# Fitting an antibody to an XRE family regulator

The target is an XRE family transcriptional regulator from Acetobacteraceae.

Target sequence: MTQNITGRPIASMRSILADAVEMAGGQNAWARRTGIPQSVVSETLNERREVSESIVNALGYVTRTVCIPMKGQNHA

Starting antibody Fv, numbered sequentially along each chain: VH: QVQLVQSGAEVKKPGSSVKVSCKASGYTFTNYVIHWVRQAPGQGLEWIGVIVLPNGETAYNQKFKGRATITADKSTSTAYMELSSLRSEDTAVYYCARFDYSLLLGRSSNVVWGQGTLVTVSS VL: QIQLTQSPSSLSASVGDRVTITCSASSSVHRVYWYQQKPGKAPKAWIYKTSNLYSGVPSRFSGSGSGTDYTLTISSLQPEDFATYYCQQLMNDPPTFGGGTKVEIK

Predicted starting complex, target first:
């Protein structure tokens, strides 16, 4: 079973959230469409709240835990 | 190519209404939103409101709430902005615009402004 | 609602000068957009997502900033650059524009 494990840190999803909000016509519009409270959207974008799994899923992504090499190892 | 083409200039009397049209072409109209912005002579840009085309939801600048009505006709790919109870300070160029910077990463964004519609309100 | 304050409101500069325009937000906006407008014309998209030049924009233009403080810079002003420049935020409801910066060439 082969999987593509290339992904991005969950915090980087804020930029994706910002794009989605703009395309939806604003935070309120996106919040209504997704069922995520507008306050959660606002606080996530303002970095007052960490990106939750619910935000990631509402953007059409899933989360996965990956293991990365400890600092100082060369894997190239 | 993405285009927004607006209806022609209008001269209106105080107390009347105006309805400006904005016909979209070159993209899937119902996937995006249309914003309306105006600019009085010698002044800056002022946001009026938006229509979310997938579901028809609207939001308005509170300054215009109660006077502005934004609608769309999906079959003709046309958005409309109607402003009622016109006053002389409503004299402005009215723009429709699509601000889409999100889904087409690596492409030029498809930010498009209509050509503008001059509405003159005078007695 | 987010207030965008542009500074200066107008300026005059010579061809070849470096020009910097600022856009200060009343609270964090994540990113801004810049538009160029010449008299009698609709605004044109100029810089998107703070620092990305719209297609066809000369490389003498650049954008930068984060949080509440954003800039548009022209490294060597040209006669065709006279215009009014507006910043915009779309992140917080409602969308807002800065008051504009008019650039005049001496």
């Amino acid at each position: 079973m082969t999987q593509n494990i290339t992904g991005r840190p969950i915090a980087s999803m804020r930029s994706i959230l910002a794009d989605a909000v703009e395309m939806a016509g604003g935070q309120n519009a996106w919040a209504r469409r997704t069922g995520i409270p507008q306050s959660v959207v606002s606080e996530t974008l303002n970095e007052r709240r960490e990106v939750s799994e619910s935000i990631v899923n509402a953007l059409g992504y899933v989360t996965r835990t990956v293991c990365i090499p400890m600092k100082g190892q060369n894997h190239a | 190519q993405v285009q927004l083409v607006q209806s022609g200039a209008e001269v209106k009397k105080p107390g009347s209404s105006v309805k400006v049209s904005c016909k979209a072409s070159g993209y899937t109209f119902t996937n995006y939103v249309i914003h309306w912005v105006r600019q009085a002579p010698g002044q800056g840009l002022e946001w009026i409101g938006v229509i979310v085309l997938p579901n028809g939801e609207t939001a308005y600048n509170q300054k215009f709430k109660g006077r502005a009505t934004i609608t769309a006709d999906k079959s003709t790919s046309t958005a409309y902005m109607e402003l009622s109870s016109l006053r002389s300070e409503d004299t402005a160029v009215y723009y429709c615009a699509r601000f889409d910077y999100s889904l087409l990463l690596g492409r030029s964004s498809n930010v498009v402004w209509g050509q503008g519609t001059l509405v003159t309100v005078s007695s | 609602q987010i207030q965008l304050t542009q500074s200066p409101s107008s300026l005059s500069a010579s061809v070849g000068d470096r020009v910097t325009i600022t856009c200060s937000a009343s609270s964090s906006v994540h990113r801004v957009y810049w538009y160029q407008q010449k008299p009698g014309k609709a605004p044109k998209a100029w810089i998107y997502k703070t620092s990305n030049l719209y297609s066809g924009v000369p490389s003498r233009f650049s954008g930068s900033g984060s949080g509440t403080d954003y800039t548009l810079t022209i490294s060597s002003l040209q006669p065709e650059d006279f215009a009014t420049y507006y910043c915009q935020q779309l992140m917080n409801d409602p969308p807002t524009f800065g008051g504009g910066t008019k650039v005049e060439i001496k």

All structures here are computed, and each effect comes from comparing predicted interfaces rather than from measurement.

## CDR-L1 and CDR-L3

Problem: What happens with light-chain S28→Q and R31→S, both in CDR-L1?

Solution: The predicted effect is neutral. Light-chain R31 lies against target A18 and forms salt bridges with target D19 and E22, whereas serine only hydrogen-bonds to E22. Light-chain Q28 finds no steady partner. The pose shifts, and new heavy-chain contacts with target G25, N28 and A29 may compensate. The starting design remains the running best.

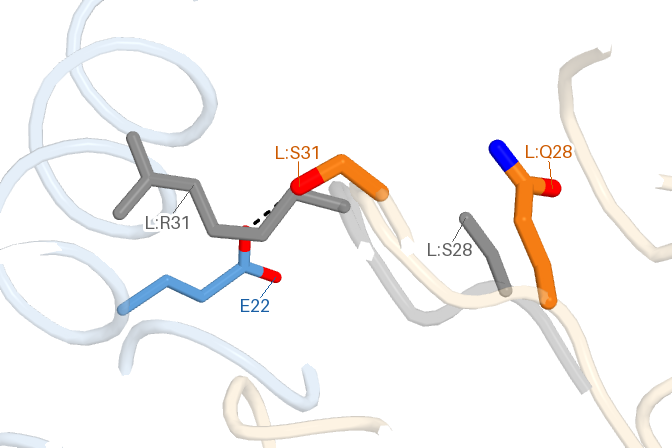
Light-chain R31→S and S28→Q near target E22, with the old binder overlaid on the new pose, old side chains in gray, new ones in orange and target residues in blue. Only one of the repeated predictions is pictured each time, with dashes for its possible hydrogen bonds; the text follows the consensus of the predictions, so the two can differ.

Problem: How do heavy-chain S102→N in CDR-H3 and light-chain D93→L in CDR-L3 fare?

Solution: The pair is computed to be very unfavorable, and no reliable pose emerges. Light-chain D93 normally hydrogen-bonds to the backbone of target Q27 and N28 and to the N28 side chain, which a leucine side chain cannot do. Heavy-chain S102 only grazes target M23, so losing the aspartate is the likelier cause.

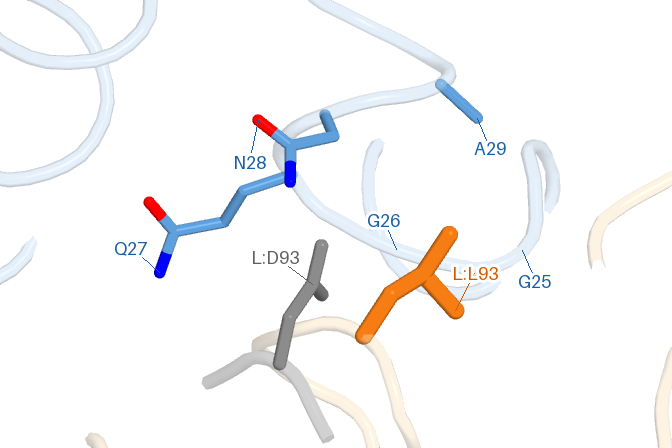
Light-chain D93→L beside target G25 through A29.

Problem: What about heavy-chain L103→W in CDR-H3 with light-chain R31→V?

Solution: The modelled interaction gets much weaker, and the antibody's placement becomes uncertain. Valine cannot keep the salt bridges to target D19 and E22, while tryptophan may be too bulky where leucine meets target M23. Either mutation could be responsible.

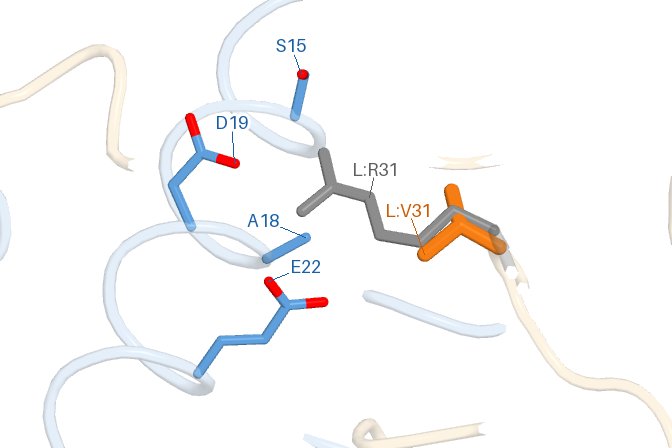
Light-chain R31→V overlaid on the earlier pose, near target S15, A18, D19 and E22.

Problem: What does light-chain D93→Y do alone?

Solution: The predicted effect is negative, with no dependable pose. Target Q27 and N28 begin a helix, where exposed backbone NH groups welcome a small, negatively charged acceptor. A large, neutral tyrosine probably cannot cap that helix as aspartate does.

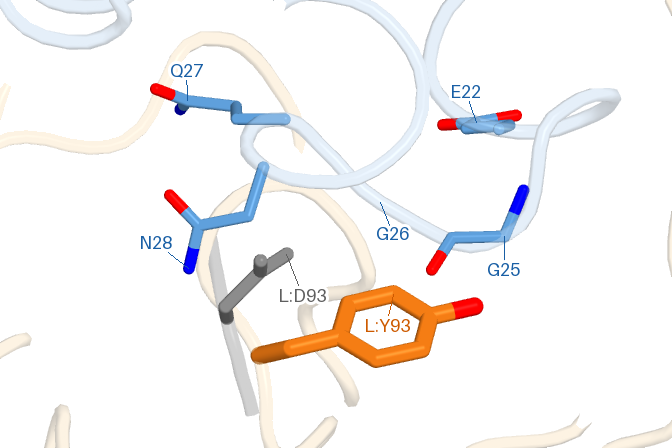
Light-chain D93→Y near target E22 and G25 through N28.

Problem: What follows from two lysines, heavy-chain S102→K and light-chain R31→K?

Solution: The modelled interaction holds about level, so the running best stays. The light-chain lysine keeps the salt bridge to target D19 but makes only a backbone hydrogen bond with E22. As the pose shifts, light-chain K49 loses its own bridge, while light-chain H30 gains contacts with target S15, D19 and E22, perhaps balancing the losses. Heavy-chain position 102 still just brushes target M23.

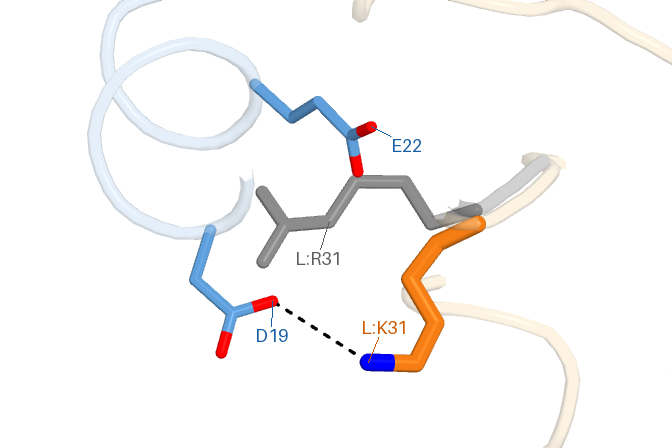
Light-chain R31→K near target D19 and E22, with the old binder overlaid on the new pose.

Problem: How does the design respond to light-chain H30→Y in CDR-L1 and M91→L in CDR-L3?

Solution: The predicted effect is strongly positive, and this design becomes the running best. Where histidine only skims the surface, light-chain Y30 rests on target R14, S15 and A18 and hydrogen-bonds to the S15 backbone. Light-chain L91 keeps methionine's contacts with target A18, E22 and Q27 and adds V21 and L45. Branched leucine appears to suit that hydrophobic patch, though this design cannot separate the two mutations.

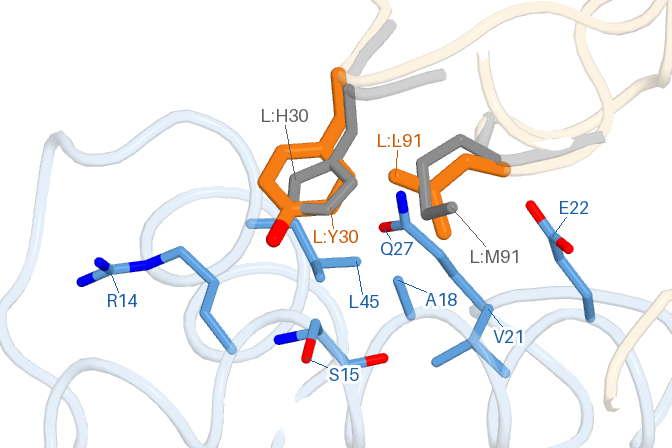
Light-chain M91→L and H30→Y among target R14, S15, A18, V21, E22, Q27 and L45.

## Around CDR-H3

Problem: With light-chain Y30 and L91 in place, what does heavy-chain V111→F do at the base of CDR-H3?

Solution: It is computed to be favorable and joins the running best. Neither valine nor phenylalanine makes lasting contact with the target. Elsewhere, light-chain S28 settles against target N46, while the heavy chain loses contacts with target M23, G25 and R32. These changes do not explain the gain.

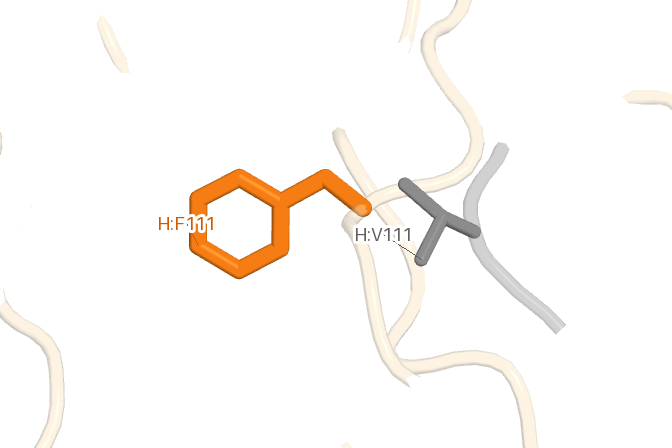
Heavy-chain V111→F, with the old binder overlaid on the new pose and no target residue close enough to draw.

Problem: Does heavy-chain L104→I, in the same loop, matter?

Solution: The predicted effect is negligible, and the mutation is not kept. Neither isomer engages the target steadily, so little change is plausible, although light-chain L91 loses touch with target L45.

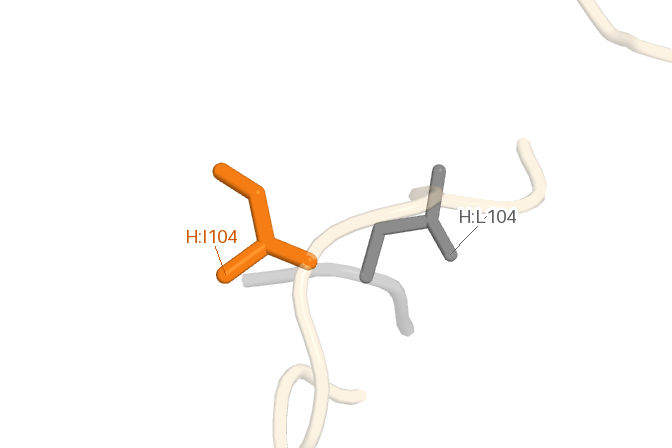
Heavy-chain L104→I, with the old binder overlaid on the new pose and no target residue in range.

Problem: What if heavy-chain L103→K accompanies light-chain R31→S?

Solution: The modelled interaction gets far weaker, without a trustworthy pose. Serine gives up the salt bridges to target D19 and E22, yet it is tolerated in the earlier design with light-chain Q28. The difference may lie in the changed background or in the new lysine, even though heavy-chain L103 has no regular target contact by now.

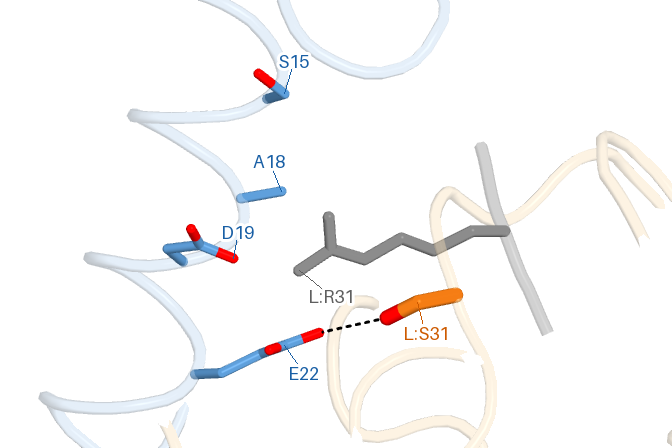
Light-chain R31→S near target S15, A18, D19 and E22.

## The light-chain loops and the target helices

Problem: How do two acidic mutations in CDR-L3, light-chain L90→D and N92→E, play out?

Solution: They are computed to be highly unfavorable, leaving the pose unresolved. Light-chain L90 sits against target E22, so aspartate would replace a packing contact with likely charge repulsion. Light-chain N92 only skirts target Q27 and S42, but glutamate there could contribute too.

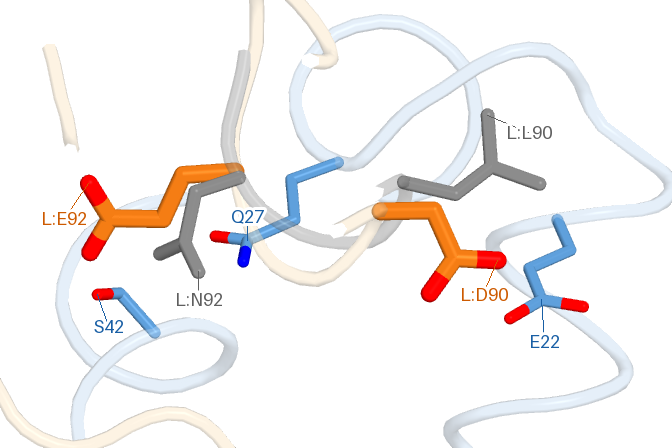
Light-chain L90→D and N92→E overlaid on the earlier pose, near target E22, Q27 and S42.

Problem: What is the effect of light-chain Y30→G?

Solution: The modelled interaction is essentially unchanged, and the running best keeps tyrosine. Glycine loses the contacts with target R14, S15 and A18, and light-chain S28 and L91 slip off target N46 and E22, respectively. The ring thus seems dispensable despite its contacts, hinting that light-chain L91 matters more in their earlier joint gain.

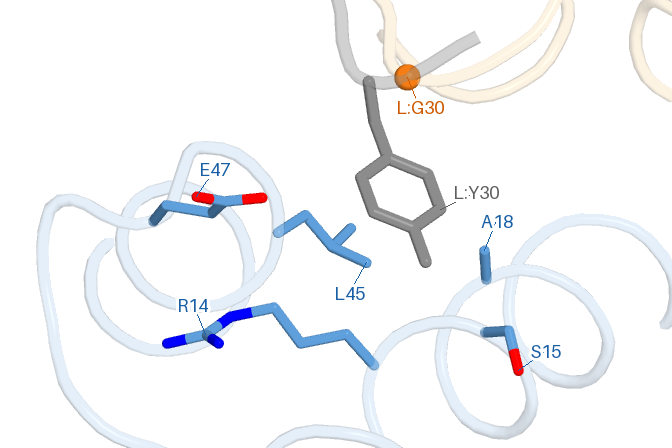
Light-chain Y30→G near target R14, S15, A18, L45 and E47.

Problem: Where do heavy-chain L104→F and light-chain D93→N lead?

Solution: The predicted effect is strongly negative. Asparagine matches aspartate in size, yet it loses the hydrogen bonds to target Q27 and N28 and hardly reaches them. Heavy-chain F104 has no steady partner, and a restored salt bridge from heavy-chain E57 to target R32 is not enough. The helix cap appears to depend on charge as well as shape.

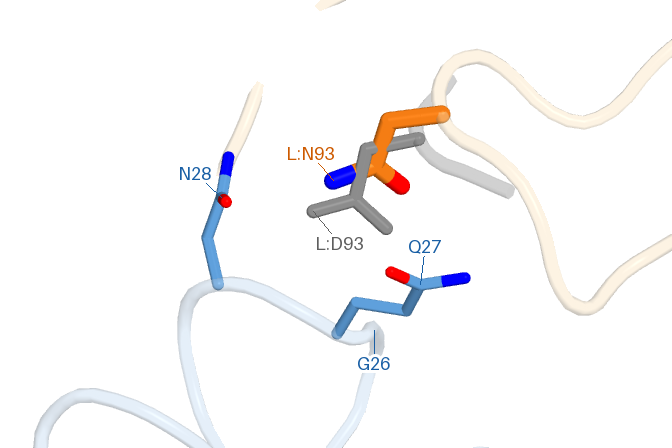
Light-chain D93→N beside target G26, Q27 and N28.

Problem: What about light-chain K49→H in CDR-L2 together with light-chain D93→Y?

Solution: This design is computed to be very unfavorable. Histidine, shorter than lysine and mostly neutral, loses the salt bridge to target D19. Tyrosine lies on target G25 and G26 and hydrogen-bonds to the G25 backbone, but abandons Q27 and N28. Tyrosine alone is already unfavorable in the starting design, and the lost bridge may add to the cost.

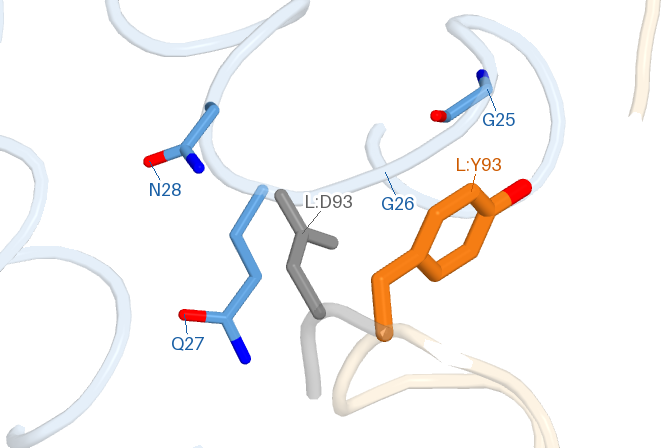
Light-chain D93→Y beside target G25 through N28.

Problem: How does heavy-chain L104→F fare alongside light-chain R31→H?

Solution: The modelled interaction gets much weaker, and no clear pose forms. Histidine probably cannot bridge target D19 and E22 as arginine does. Since serine is tolerated here in one design, lost charge may not be the whole story: the ring may fit poorly, or the heavy-chain mutation may contribute.

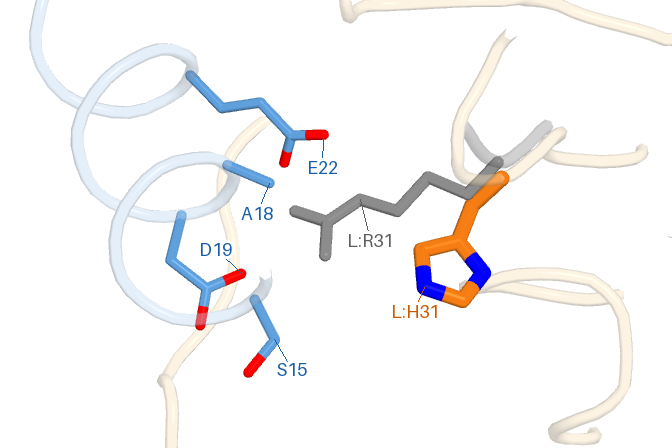
Light-chain R31→H overlaid on the earlier pose, near target S15, A18, D19 and E22.

## Both chains around target D19

Problem: What comes of heavy-chain Y101→M in CDR-H3 and light-chain P95→S in CDR-L3?

Solution: The modelled interaction gets stronger, and both mutations enter the running best. Tyrosine only brushes target M23, while flexible methionine nestles against both D19 and M23, a plausible source of the gain. Light-chain position 95 has no steady target contact either way, but replacing proline could still affect the loop.

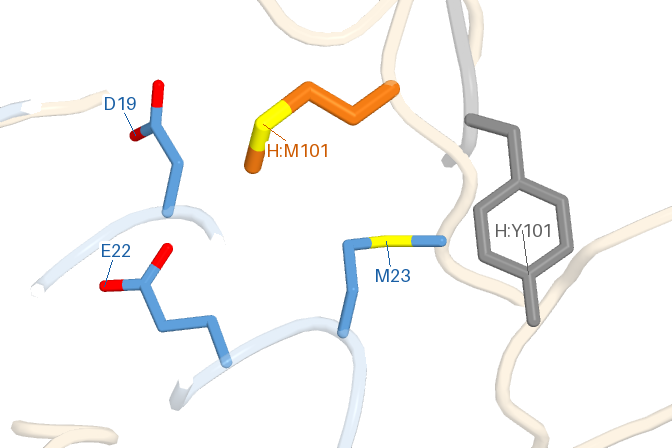
Heavy-chain Y101→M near target D19, E22 and M23.

Problem: What do light-chain S28→L and K49→N do?

Solution: Their predicted effect is sharply negative, so neither is kept. Leucine loses serine's contact with target N46 and only grazes L45 and E47, while asparagine drops the salt bridge to target D19. New hydrogen bonds from light-chain R31 to target S15 apparently cannot compensate.

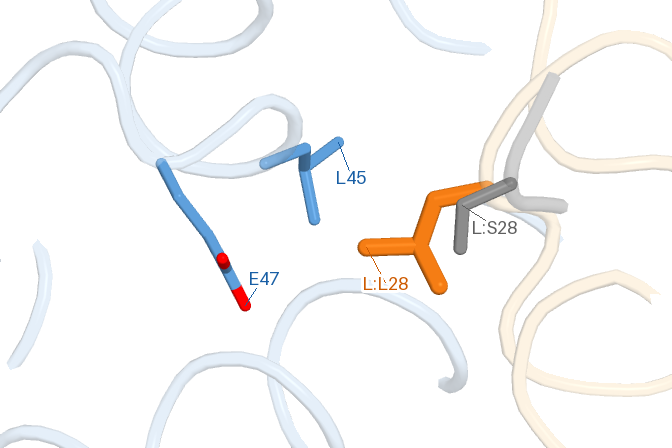
Light-chain S28→L near target L45 and E47, with the old binder overlaid on the new pose.

## The whole interface

The overall best design carries light-chain H30→Y, M91→L and P95→S with heavy-chain Y101→M and V111→F. Its modelled interaction is far stronger than that of the starting design.

Final sequence: VH: QVQLVQSGAEVKKPGSSVKVSCKASGYTFTNYVIHWVRQAPGQGLEWIGVIVLPNGETAYNQKFKGRATITADKSTSTAYMELSSLRSEDTAVYYCARFDMSLLLGRSSNFVWGQGTLVTVSS VL: QIQLTQSPSSLSASVGDRVTITCSASSSVYRVYWYQQKPGKAPKAWIYKTSNLYSGVPSRFSGSGSGTDYTLTISSLQPEDFATYYCQQLLNDPSTFGGGTKVEIK

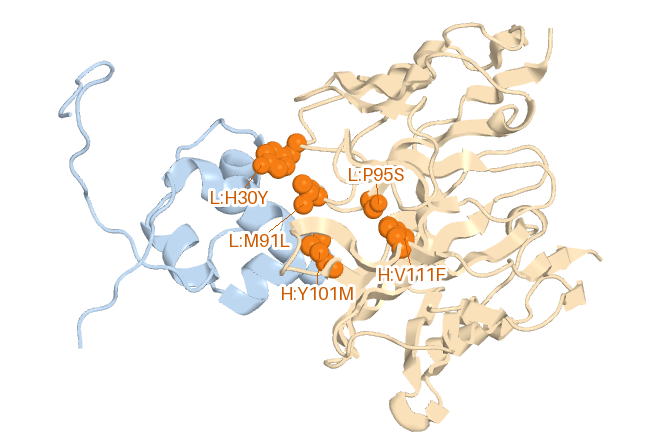
The final complex, with the target in pale blue, the binder in pale orange and side chains that differ from the start as orange spheres.

The predictions most consistently favor aspartate at light-chain 93, capping the helix at target Q27 and N28. They also favor positive side chains at light-chain 31 and 49, facing the acidic patch of target D19 and E22, although a shifted pose can accommodate serine at 31. Light-chain Y33 and L90 sit against target E22 as well.

For packing, the favored designs place leucine at light-chain 91 against target A18, V21 and L45, and methionine at heavy-chain 101 against target D19 and M23, though neither is tested alone. Heavy-chain F111 seems to help indirectly, and the ring at light-chain 30 appears optional. The predictions argue against replacing light-chain D93, even with asparagine, and, less conclusively, against removing light-chain K49 or putting acidic side chains near target E22.